# Mutating a minibinder against the Mintinovirus coat protein

The target was the coat protein of Mintinovirus.

Target sequence: MSLVFNAKTYVADAATGPNSIPYNGPAATLAIKDRMDVSRVPPKGNSVYSGNARSRFKLTRTQTLTGAKTTSADSIFDISASIPVGTADAAIDTACADLGALVVTTAFKDSLKKQQINI

Starting binder sequence: SSSDDEEIESIWNVVDKEGPAAGAAVAAALAAEAAASSDDDDGERKMYFPFYDPENDILIIIQIIIKYKS

Computed backbone of the complex, before any changes:
């Protein structure tokens, strides 16, 4: 089983539990992390509310640093979502589309590259 | 367990305790924290980008962490 995005293939490793599967990326070595941890928390409802499903995609990559006190770091991009039970598929599609559009903007990227928040 | 897992889980515990529509308050708190830039320099840098859809009560949190290696 594999996860394919942006011309990269992440291959499933052994599940770490019923709700968690790590995926190894093409750059992974013993010293270099390239991994997507995909996990979920099933909804837990009560007598008046059906609960929210939680989903998590955590991308970990080792980076080489220049001009810093250290020569390497691990970067983590962790996307977690809480979605009420019964939410329409179209609403989820719209949320994903909006998020995808946000993260590719120059403003979002500059907030990471330059710590600019006055957009 | 790692500190990044503990912090994100703590945020989700607040959302779970407050119940429906708690997402707006959590998103506002995280946005305010990002603007204030609270760095505790223990070899990590963290940023949060909340996205909340109030019509559907969908909360998405992007957490970005840089863990510097010694």
């Amino acid at each position: 089983m594999s996860l394919v995005f942006n011309a990269k293939t992440y291959v499933a490793d052994a599940a770490t539990g019923p709700n968690s599967i790590p995926y190894n990326g093409p750059a992974a070595t013993l010293a270099i992390k390239d991994r997507m941890d995909v996990s979920r928390v099933p909804p837990k409802g009560n007598s008046v509310y059906s609960g929210n499903a939680r989903s998590r995609f955590k991308l970990t990559r080792t980076q080489t640093l220049t001009g810093a006190k250290t020569t390497s770091a691990d970067s983590i991009f962790d996307i977690s979502a809480s979605i009420p039970v019964g939410t329409a598929d179209a609403a989820i599609d719209t949320a994903c589309a909006d998020l995808g559009a946000l993260v590719v903007t120059t403003a979002f990227k500059d907030s990471l590259k330059k710590q600019q928040i006055n957009i | 367990s790692s500190s990044d897992d503990e912090e994100i889980e703590s945020i989700w515990n607040v959302v779970d305790k407050e119940g429906p529509a708690a997402g707006a308050a959590v998103a506002a708190a995280l946005a305010a924290e990002a603007a204030a830039s609270s760095d505790d320099d223990d070899g990590e840098r963290k940023m949060y980008f909340p996205f909340y859809d109030p019509e559907n009560d969908i909360l998405i949190i992007i957490q970005i962490i840089i863990k510097y290696k010694s």

All structures and binding outcomes described here were predicted by computer, and none was measured.

## 1. Positions 12 and 69

Were W to F at position 12 and K to N at position 69 adopted, the target would be held about equally tightly, according to the prediction. In the binder's first helix, F12 packed against target R54, S80, A81 and S82, as tryptophan had. Near the C terminus, binder N69 exchanged a salt bridge with target D74 for hydrogen bonds to S72 and D74. Neither mutation was kept.

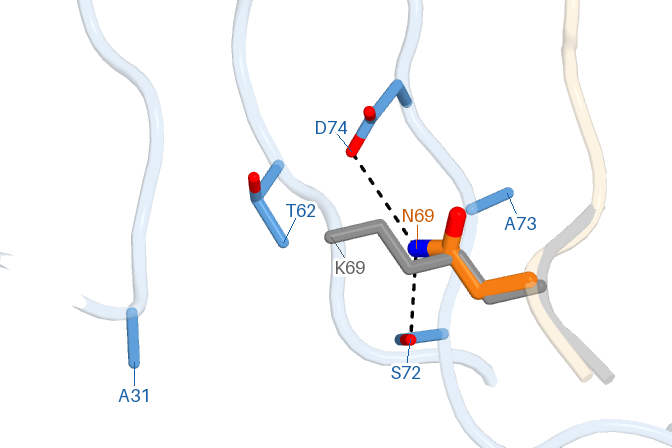
K to N at position 69, with the old side chain gray, the new one orange, and target A31, T62, S72, A73 and D74 blue. These views use one predicted model apiece and draw its polar contacts as dashes; the text counts only contacts that most of the models share.

## 2. Positions 49, 65 and 69

Applied together, F to Y at position 49, I to F at position 65 and K to R at position 69 were predicted to be neutral for binding. In the binder's first strand, Y49 stayed against target F108 and L112 while hydrogen bonding to S111. In its second strand, F65 preserved the contacts with target I76. Binder R69 retained the salt bridge to target D74 but lost the backbone bond to S72. The parent sequence stood.

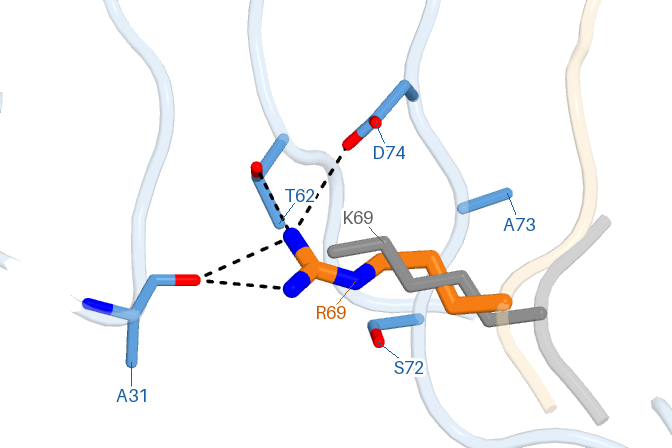
K to R at position 69, near target A31, S72 and D74.

## 3. Positions 12 and 56

Adding W to S at position 12 and N to I at position 56 was expected to make binding far weaker, and the variant was dropped. Binder W12 had covered target R54 and S80 to S82, while the loop residue N56 had rested on target A91. The variant could not be placed reliably on the target. Serine's small size may have cost important packing, but neither mutation was tested alone.

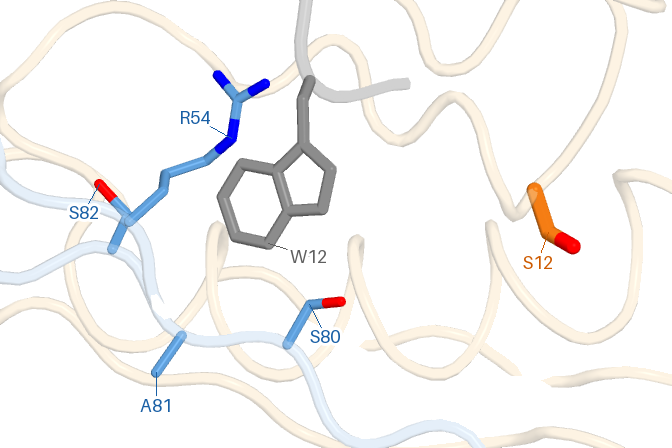
W to S at position 12, overlaid on the parent's pose beside target R54 and S80 to S82.

## 4. Positions 55, 63 and 64

With E to K at position 55, Q to R at position 63 and I to V at position 64, the predicted hold on the target was about the same. Binder R63 gained a salt bridge to target D78, perhaps offset by repulsion from nearby target R56. Binder V64 still met target F77 and L112, and loop position 55 made no lasting contact in either form. None was retained.

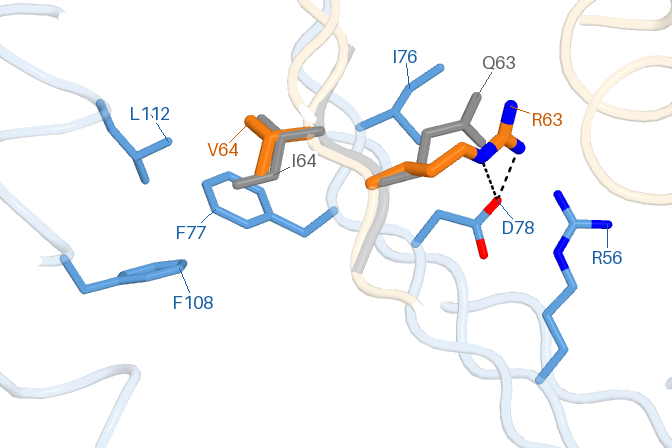
Q to R at position 63 and I to V at position 64, with target R56, F77, D78 and L112.

## 5. Positions 12, 57 and 64

Applied to the parent sequence, W to K at position 12, D to N at position 57 and I to V at position 64 were computed to be neutral and were not kept. Binder K12 packed only against target R54, N57 merely grazed target P84 where aspartate had packed, and V64 kept its partners. New packing elsewhere, including binder I58 against target I83, may have compensated for the missing ring.

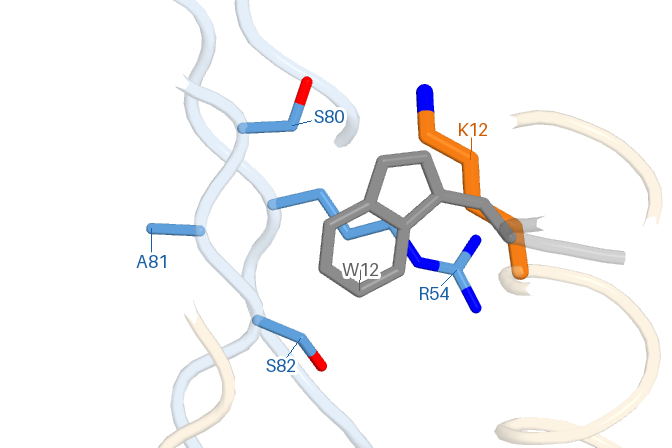
W to K at position 12, with target R54 and S80 to S82.

## 6. Positions 45 and 47

Adding R to K at position 45 and M to R at position 47 made little difference to modelled binding. In the binder's first strand, K45 lost arginine's hydrogen bond to target Q115, whereas R47 gained one to the backbone of target S111 and still lay against L112. Loss and gain may have balanced, and the parent sequence remained.

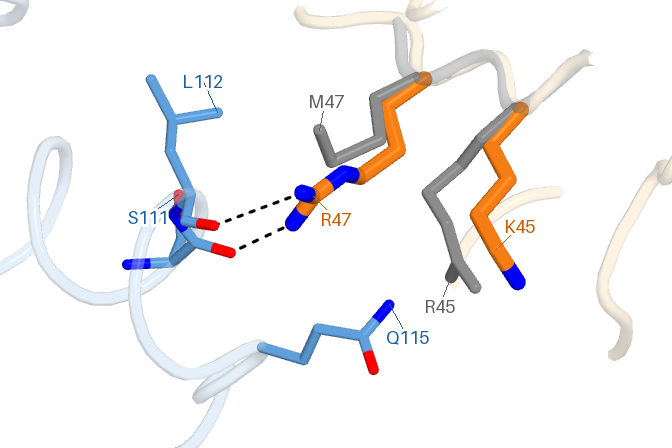
R to K at position 45 and M to R at position 47, with target S111, L112 and Q115.

## 7. Positions 12 and 69

Were W to E at position 12 and K to Q at position 69 adopted, the predicted grip on the target would be far weaker. Binder E12 lost all of tryptophan's packing and only brushed target V41. Binder Q69 replaced the salt bridge to target D74 with a hydrogen bond, and binder D5 lost its bridge to target R56. A similar exchange at position 69 had been tolerated in variant 1, making position 12 the likelier cause. The variant was discarded.

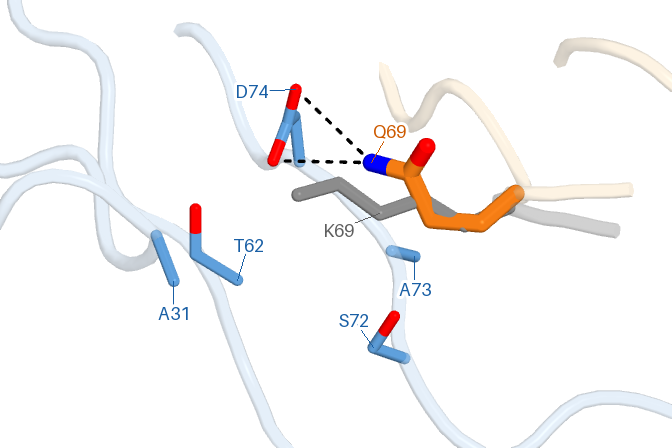
K to Q at position 69, with target S72, A73 and D74.

## 8. Positions 62 and 69

In this binder, I to W at position 62 and K to Q at position 69 were predicted to be neutral and were not adopted. On the second strand, the bulky W62 reached target F77, I79 and V103 instead of L99, remaining among hydrophobic partners. Binder Q69 behaved as in variant 7, strengthening the inference that E12 had caused that decline.

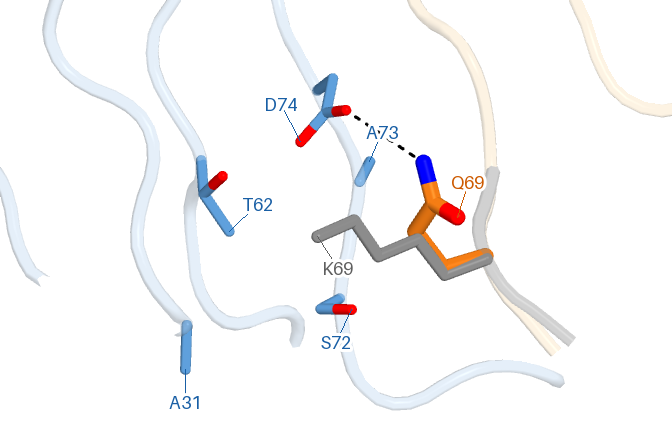
K to Q at position 69, beside target S72, A73 and D74.

## 9. Positions 9 and 59

Adding E to D at position 9 and L to Q at position 59 was expected to weaken binding, so both were rejected. In the binder's first helix, the shorter D9 lost the salt bridge to target R54. Binder Q59 kept its backbone hydrogen bond with target S82, although glutamine may have supported the second strand less well. The two effects could not be separated.

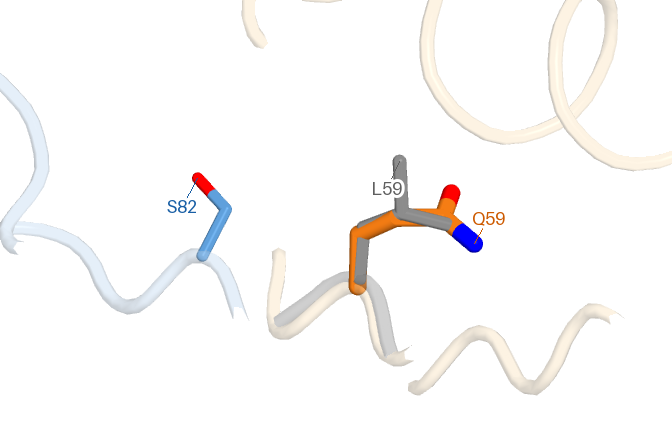
L to Q at position 59, with target S82.

## 10. Positions 9, 62 and 67

With E to Y at position 9, I to V at position 62 and K to Y at position 67, the target was predicted to be held about as tightly as before. Binder V62 still touched target L99, and binder Y67 preserved the contacts with target D74 and I76. Binder Y9 gave up the bridge to target R54, suggesting that this loss alone did not explain variant 9. The parent sequence was retained.

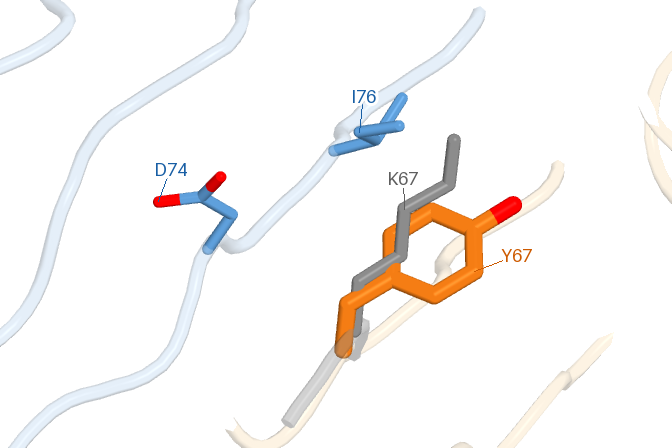
K to Y at position 67, with target D74 and I76.

## 11. Positions 49 and 64

Applied jointly, F to H at position 49 and I to L at position 64 were neutral for computed binding. The more polar binder H49 stayed on target F108 and hydrogen bonded to S111, but left L112. Binder L64 met target F77 and L112, as isoleucine and valine had, implying some latitude in aliphatic shape. Neither mutation went forward.

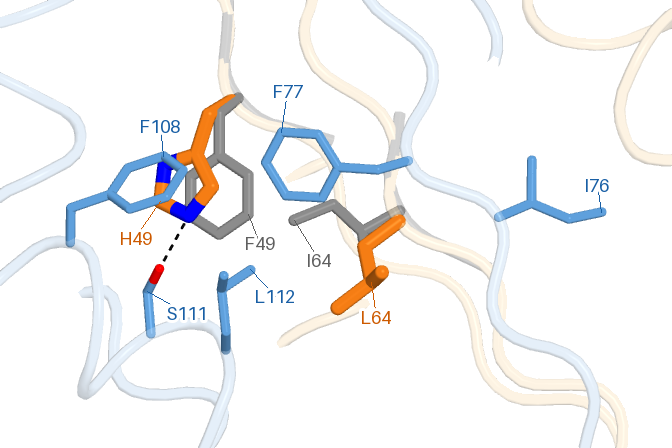
F to H at position 49 and I to L at position 64, with target F77, F108, S111 and L112.

## 12. Positions 2 and 69

Adding S to D at position 2 and K to N at position 69 was predicted to make binding tighter, and this variant became the parent sequence. Binder N69 again traded the salt bridge for hydrogen bonds to target S72 and D74, keeping its backbone bond with S72. Binder position 2 had no persistent contact before or after, though aspartate may have been attracted to the target's basic R54, R56 and K58. Neither mutation could be credited alone.

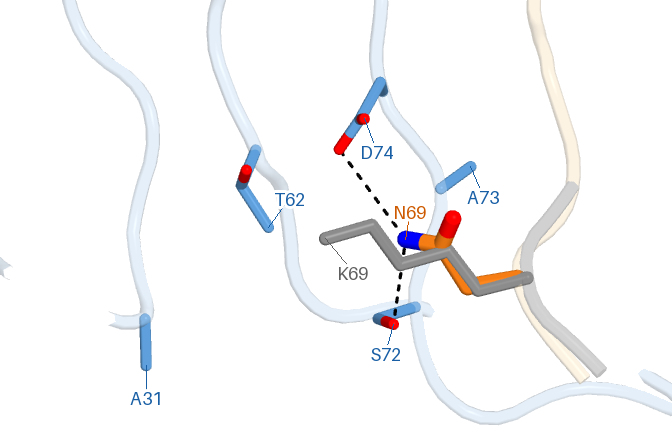
K to N at position 69, with target S72, A73 and D74.

## 13. Positions 12, 62 and 66

Were W to F at position 12, I to E at position 62 and I to F at position 66 adopted, the modelled hold would be far weaker than that of the new parent sequence. No dependable arrangement of the complex emerged, and the variant was dropped. Binder I62 had packed against target L99, and binder I66 against target S75. Since tryptophan and valine had been tolerated at position 62, burying a charge there was a plausible cause, although either phenylalanine could have contributed.

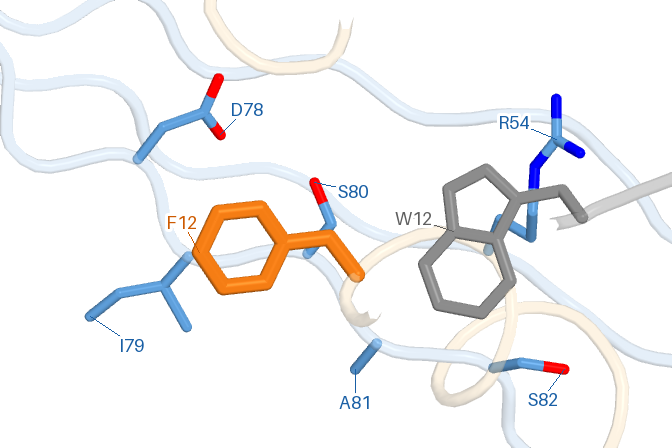
W to F at position 12, overlaid on the parent's pose beside target R54 and D78 to S82.

## 14. Positions 57, 60 and 64

Applied to the parent sequence, D to G at position 57, I to V at position 60 and I to V at position 64 were predicted to benefit binding, and all were carried forward. Their own contacts along the second strand did not explain the gain: G57 still skimmed target S82 and P84, V60 met target A81 and L99, and V64 met target F77 and L112.

Elsewhere, binder D4 gained a salt bridge to target R56, binder I58 moved from target A95 to I83, and binder F51 replaced I62 against target L99. The smaller residues may together have let the binder settle differently.

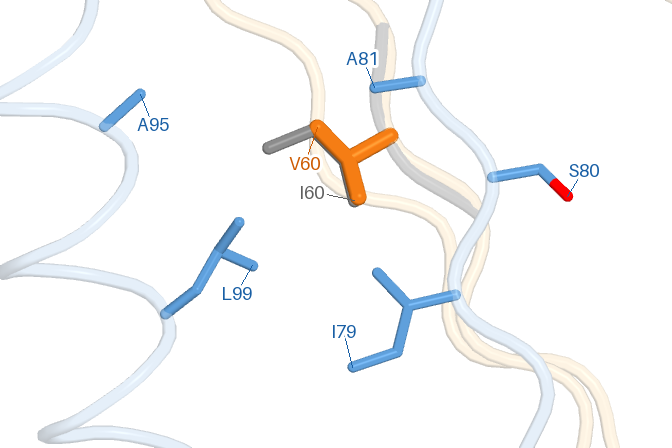
I to V at position 60, with target A81, A95 and L99.

## 15. Positions 12 and 55

Adding W to F at position 12 and E to K at position 55 was expected to loosen binding, and neither was kept. Binder F12 retained the packing on target R54 and S80 to S82, while K55, like glutamate, found no stable partner. Binder D5 and D16 even gained salt bridges, so the contacts left the decline unexplained. Each mutation had appeared in a neutral variant, suggesting that their effects depended on the surrounding sequence.

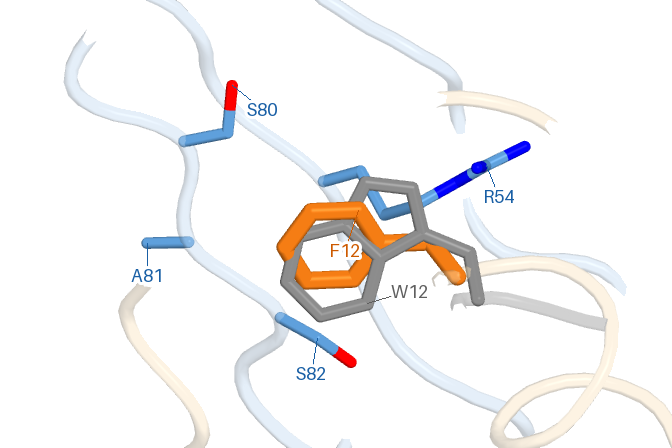
W to F at position 12, with target R54 and S80 to S82.

## 16. Positions 60 and 64

With V to Q at position 60 and V to L at position 64, the target was predicted to be held more weakly. Binder Q60 stayed on target L99 but shifted from A81 to A95, placing a polar amide among nonpolar side chains. That mismatch was the likelier cause, since binder L64 kept target F77 and L112 as partners and had been tolerated in variant 11. The parent sequence stood.

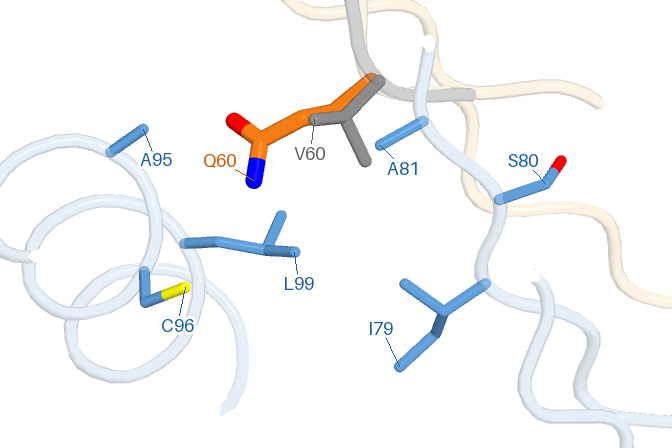
V to Q at position 60, with target A81, A95 and L99.

## What the predictions favored

The best design was variant 14, predicted to bind far better than the start through a confidently modelled interface. Its new residues were D2, G57, V60, V64 and N69, and in this complex binder D2 formed a salt bridge with target K58.

Final binder sequence: SDSDDEEIESIWNVVDKEGPAAGAAVAAALAAEAAASSDDDDGERKMYFPFYDPENGILVIIQVIIKYNS

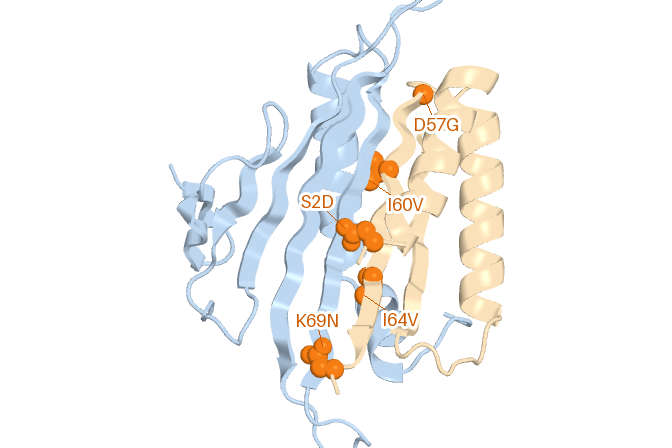
The final complex, with the target pale blue, the binder pale orange and side chains differing from the start as orange spheres.

The predictions favored a binder strand paired with the target's own, with backbone hydrogen bonds running from binder positions 59, 61, 63, 65, 67 and 69 to target S82, S80, D78, I76, D74 and S72. Most of these positions accepted different side chains, and the best design had asparagine at 69. Between them, positions 60, 62 and 64 suited hydrophobic residues, with valine at 60 and 64 faring best alongside glycine at 57. Aromatic binder residues at 49 and 51 covered the target's helical surface around L99, F108 and L112.

Toward the binder's N terminus, the predictions favored tryptophan at 12 and acidic residues at 2, 4 and 9, facing target K58, R56 and R54. They argued against serine or glutamate at 12, glutamine at 60, glutamate at 62, and the pairings of D9 with Q59 and F12 with K55, although every such warning came from variants carrying more than one mutation.